The surface this binder covers, on a bacterial endonuclease, runs from a set of helices across to a neighboring strand and its flanking loops. It offers exposed leucines, small alanines and threonines, a stretch of accessible backbone and a few charged side chains. Our starting point is a helical minibinder of 92 residues.

The target sequence: MTGTVYLLHFDQPYRHARHYTGWTTNLGARLNEHATGHGARLLTVITEAGIGWRLARTWPGTRTRERRLKTQGGASRRCPLCGITPRHGVYQ

The starting binder: NEEGLSPEERERRRQERESEKFLRVMISQAAFLIEEGTGSRELGRKFYKWARKNRERLLRMVREFRRKHRKGFSLEEFLGLARRIVEAFKAA

Every structure and outcome here is computed by a prediction model, so take the effects on binding as plausible estimates that nobody has measured.

The binder's first helix makes most of the contacts. Its second helix reaches the target's Arg54, while its third helix and the preceding loop lie against the target's Leu27, Leu31 and Asn32. All substitutions are in the binder, and each trial is compared with the reference, the best design so far.

We begin with Arg24→Ser + Phe32→Leu, which is computed to be unfavorable. Both sit in the first helix. Arg24 hydrogen-bonds to the backbone of the target's Gly50 and lies against Gly52, whereas serine makes no lasting contact. Leucine keeps the phenylalanine's contacts with the target's Arg54 and Leu81 but loses Ala56. Shortening either side chain could account for the cost.

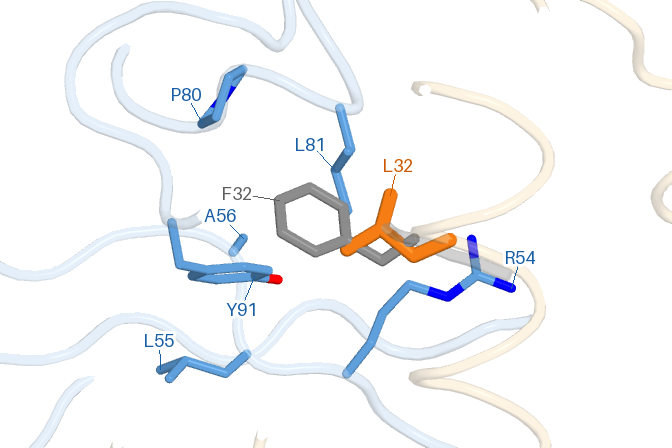
Phe32→Leu near the target's Arg54, Ala56 and Leu81, with the old side chain gray, the new one orange and target residues blue. Throughout, dashed lines are the polar contacts of just the one model drawn; the text goes by what most predictions agree on, which may be fewer bonds.

With Leu75→Met, the design is predicted to bind far worse. Leu75, in the third helix, rests on the target's Leu27, and with methionine the model cannot place the binder reliably. Both side chains are hydrophobic, so the branched shape of leucine may be what matters.

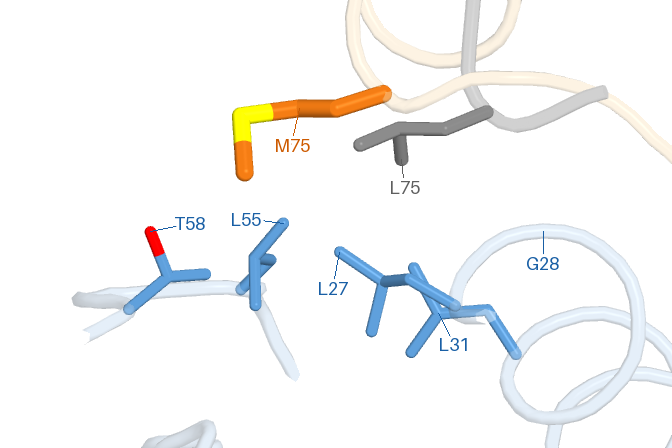
Leu75→Met beside the target's Leu27 and Leu31.

Glu18→Ile is computed to be strongly favorable and becomes the reference. This first-helix position trades a hydrogen bond to the target's His38 for packing against Thr36. Elsewhere, the binder's Ser28 gains a hydrogen bond to the target's Arg54 and its Phe73 reaches Leu31, while its Val25 leaves Ala35. A nonpolar side chain probably suits the threonine's methyl group, and may let the whole binder settle differently.

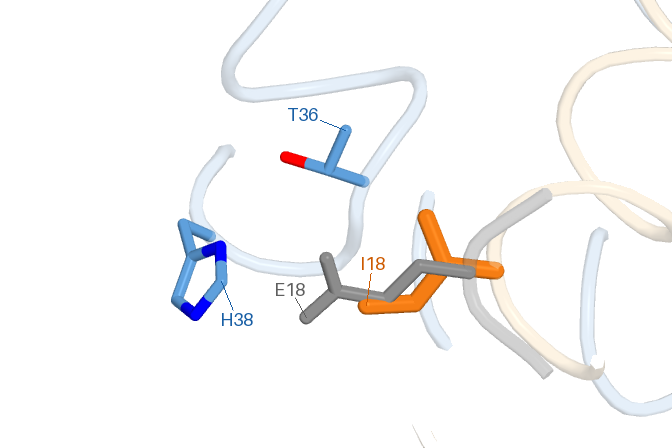
Glu18→Ile with the target's Thr36 and His38.

Next, Ile18→Lys + Lys21→Arg is predicted to bind much worse. Lysine at 18 still touches the target's Thr36 and restores the hydrogen bond to His38. Arginine, one turn along, keeps the contact with the target's Thr47 and adds a salt bridge to Glu48. These added bonds do not explain the loss, though putting a charge back at 18 might.

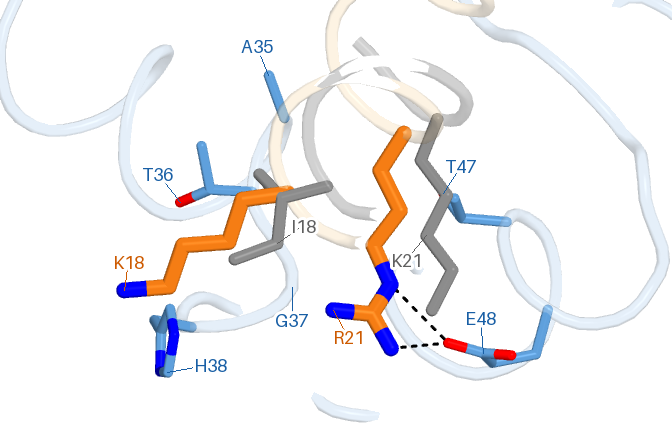
Ile18→Lys + Lys21→Arg near the target's Thr36, His38, Thr47 and Glu48.

Phe22→Trp + Gln29→Glu is also computed to be very unfavorable. In the reference, Phe22 covers the target's Ala35, and Gln29 lies along Arg54 and hydrogen-bonds to the backbone of Leu55. The variant has no dependable docked structure. Tryptophan may be too bulky, or glutamate may fail because it cannot donate a hydrogen bond as glutamine can.

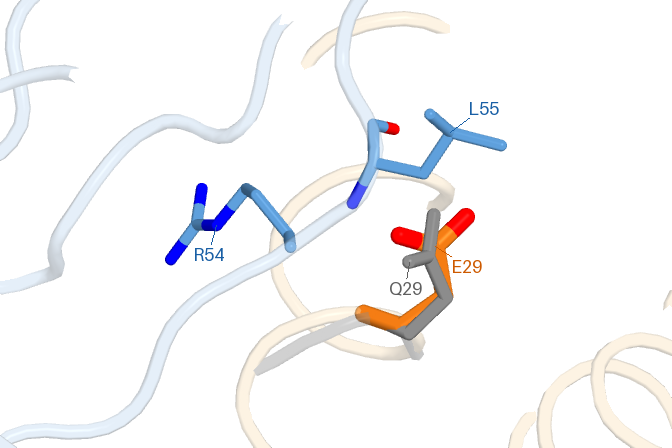
Gln29→Glu, overlaid on the reference, by the target's Arg54 and Leu55.

For Phe78→Trp, in the third helix, the prediction is worse binding. The larger ring keeps the target's Leu31 and adds Ala35 and Trp53. However, the binder's Ser28 loses a hydrogen bond to Arg54, and its Phe73 comes off Leu31. The extra bulk seems to gain local contact at the expense of the surrounding fit.

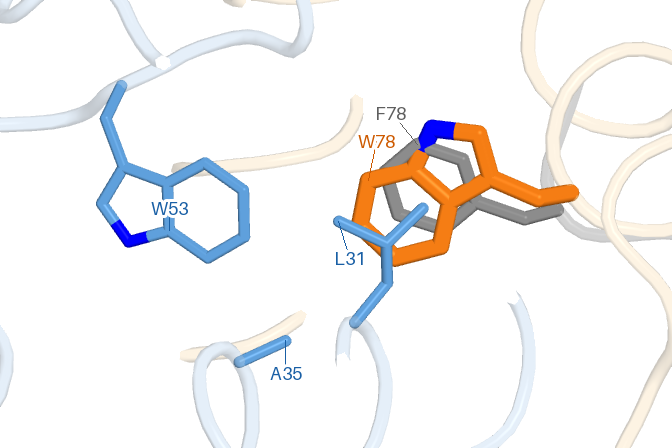
Phe78→Trp among the target's Leu31, Ala35 and Trp53.

Ser28→Tyr + Glu35→Phe comes out as highly unfavorable in the calculation. Ser28 sits midway along the first helix, hydrogen-bonding to the target's Asp11, Arg54 and the backbone of Trp53. The binder's Glu35 forms a salt bridge with that same arginine. With aromatic rings at both positions, the model finds no convincing arrangement, perhaps through crowding, loss of the charge pair, or both.

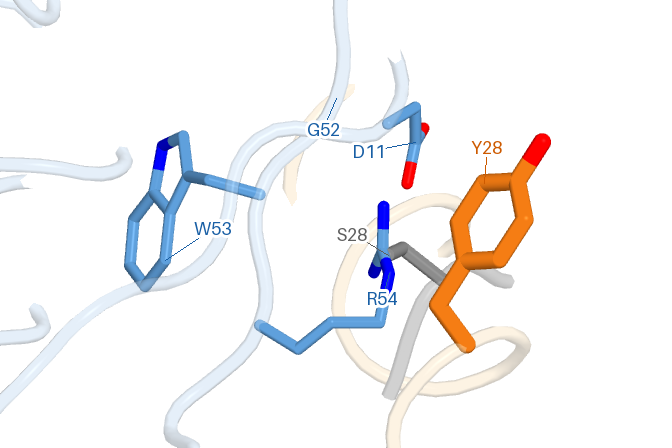
Ser28→Tyr with the target's Asp11, Trp53 and Arg54.

The pair Glu35→Asp + Phe78→Leu is predicted to bind far worse, and its placement is uncertain. Each substitution keeps the chemistry but shortens the reach. Aspartate may fall short of the target's Arg54, and leucine may cover Leu31 less fully than the ring does. We cannot separate the two.

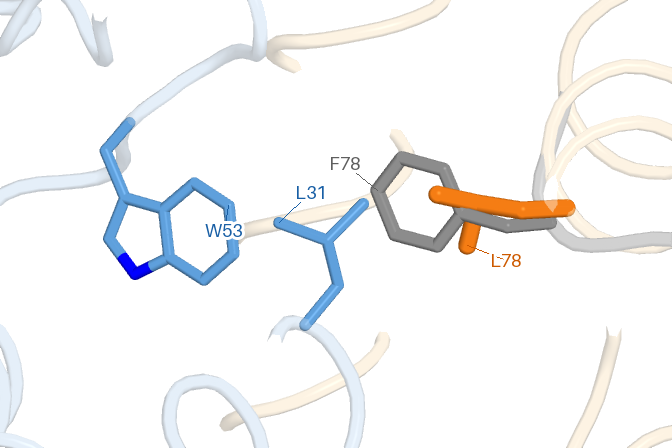
Phe78→Leu, superimposed on the reference, near the target's Leu31 and Trp53.

A large unfavorable effect is computed for Phe32→Asn + Arg41→Thr. Asparagine retains the target's Arg54 and Leu81 but gives up Ala56 and Pro80, and threonine, in the second helix, loses the arginine's contact with the target's Tyr91. The binder's Ser28 and Gln29 also lose contacts with the strand. This fits a need for a broad hydrophobic group at 32, although neither replacement there is tested alone.

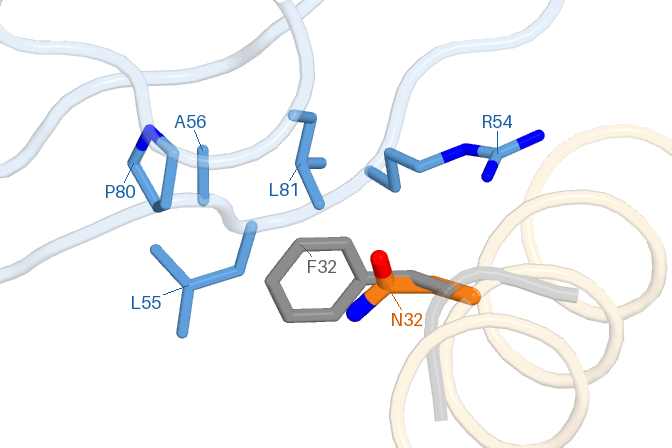
Phe32→Asn facing the target's Arg54, Ala56, Pro80 and Leu81.

Ala31→Arg + Phe78→Gln is predicted to bind much worse, with no trustworthy complex to inspect. The binder's Ala31 only grazes the target's Arg54, so an arginine here could bring like charges together. Glutamine, meanwhile, puts a polar amide where a ring covers the target's Leu31. Either could be costly.

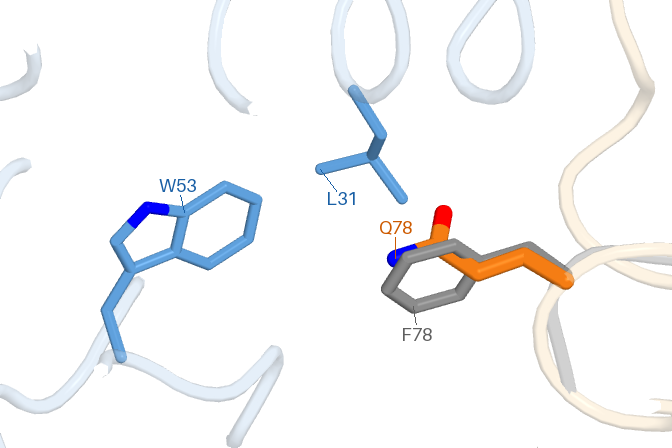
Phe78→Gln, overlaid on the reference, with the target's Leu31 and Trp53.

Now take Gln29→Phe + Gly39→His, computed to be sharply unfavorable. The model cannot settle on a binding position. Phenylalanine has no way to make the glutamine's hydrogen bond to the backbone of the target's Leu55. Gly39 has no regular target contact, but it lies in a binder loop whose shape may depend on glycine's flexibility.

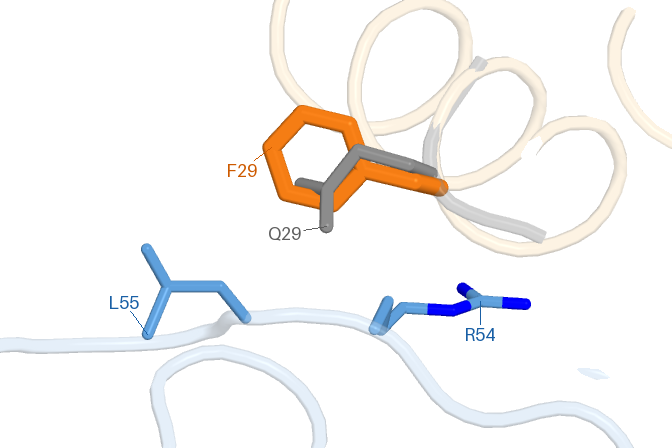
Gln29→Phe, superimposed on the reference, beside the target's Arg54 and Leu55.

Predicted binding is far worse for Ser28→Glu + Tyr48→Lys, again without a reliable structure. Glutamate brings extra length and a negative charge toward the target's Asp11. In the second helix, lysine replaces a hydrogen-bonding partner of the target's Arg54 with a positive charge. Repulsion is plausible at both places.

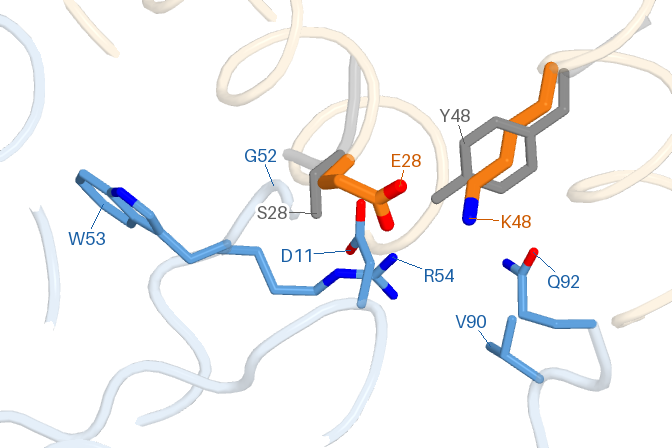
Ser28→Glu + Tyr48→Lys, overlaid on the reference, near the target's Asp11 and Arg54.

Ser28→Tyr on its own is computed to be very unfavorable. The docking becomes uncertain even with the binder's Glu35 intact, so tyrosine is enough to do the damage. Serine's close approach to the target's strand probably leaves little room for anything large.

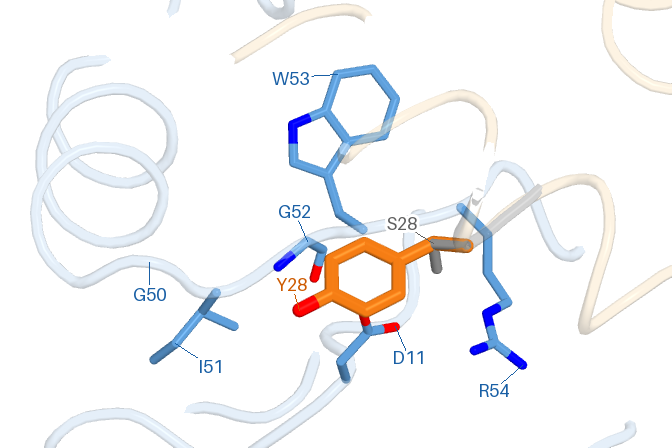
Ser28→Tyr against the target's Asp11, Gly52, Trp53 and Arg54.

Lys21→Arg + Gly37→Ala is predicted to bind better, and both substitutions pass into the reference. Arginine keeps the target's Thr47 and adds packing and a salt bridge with Glu48. The binder's Arg24 moves its hydrogen bond from the backbone of the target's Gly50 to that of Thr47. Ala37 makes no persistent target contact, but may steady the first helix, so the credit could belong to either substitution.

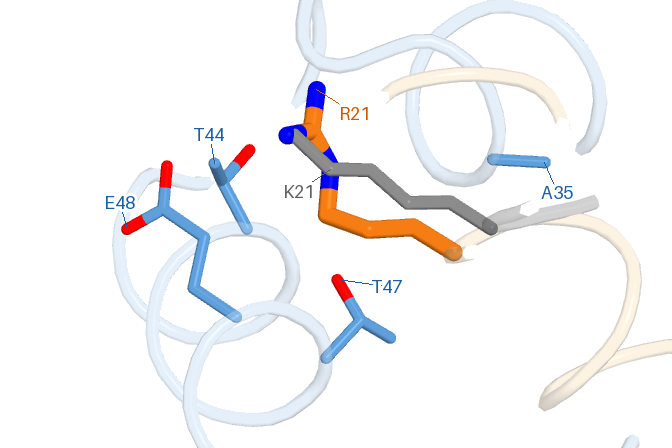
Lys21→Arg with the target's Thr47 and Glu48.

On this background, Ile18→Lys + Phe78→Trp is computed to be strongly unfavorable. Lysine again bonds to the target's His38, and tryptophan again spreads onto Ala35 and Trp53. The binder's Phe73 loses Leu31, and its Arg24 loses the bond to Thr47. Since tryptophan alone carries a smaller penalty on the previous reference, and both designs with Lys18 fare very poorly, the lysine likely contributes.

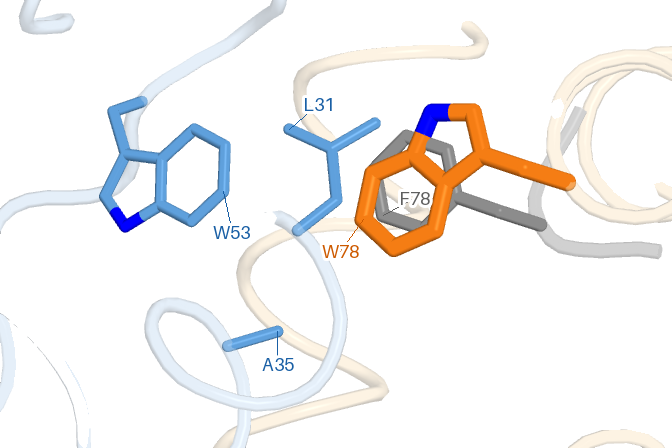
Phe78→Trp next to the target's Leu31, Ala35 and Trp53.

Ile18→Val + Gly39→Glu leaves predicted binding about the same, and the reference stays. Valine rests on the target's Thr36 as isoleucine does, and the loop glutamate finds no stable partner. A smaller branched hydrophobe appears sufficient at 18, and glycine does not seem essential at 39.

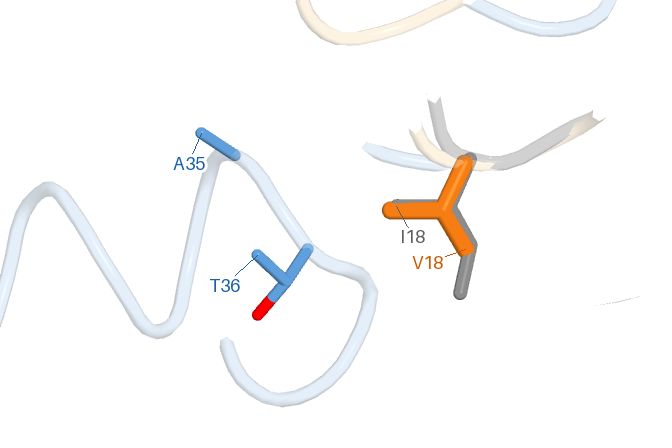
Ile18→Val near the target's Ala35 and Thr36.

The best design overall carries Glu18→Ile + Lys21→Arg + Gly37→Ala. It is predicted to bind far better than the start, with a confidently modelled interface.

Its sequence: NEEGLSPEERERRRQERISERFLRVMISQAAFLIEEATGSRELGRKFYKWARKNRERLLRMVREFRRKHRKGFSLEEFLGLARRIVEAFKAA

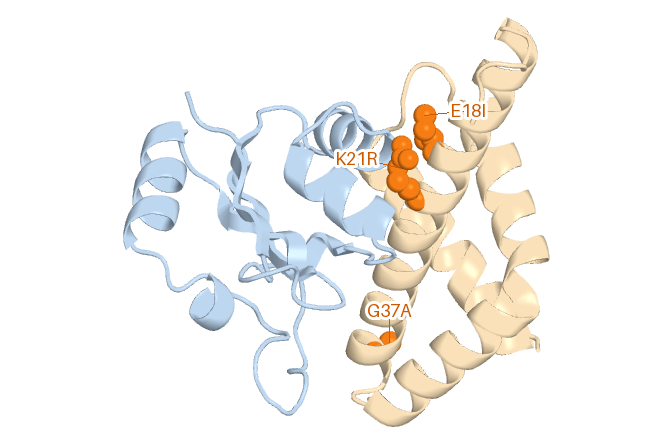
The final complex, with the target pale blue, the binder pale orange and the substituted side chains as orange spheres.

So what does this target want? Along its strand, the predictions favor a small serine at binder position 28, a glutamine at 29 bonding to the backbone, and a phenylalanine at 32 covering Ala56 and Leu81. The binder's Glu35 and Tyr48 supply polar partners for the target's Arg54.

Against the target's helices, they favor a branched hydrophobe at 18 for Thr36, phenylalanine at 22 for Ala35, leucine at 75 for Leu27 and phenylalanine at 78 for Leu31. Arginines at 21 and 24 engage the target's Glu48 and Thr47, with Arg21 favored in the company of Ala37.

The clearest things to avoid, by these predictions, are a charge at 18, tyrosine at 28, methionine at 75 and tryptophan at 78. The remaining preferences rest on paired substitutions and are less certain.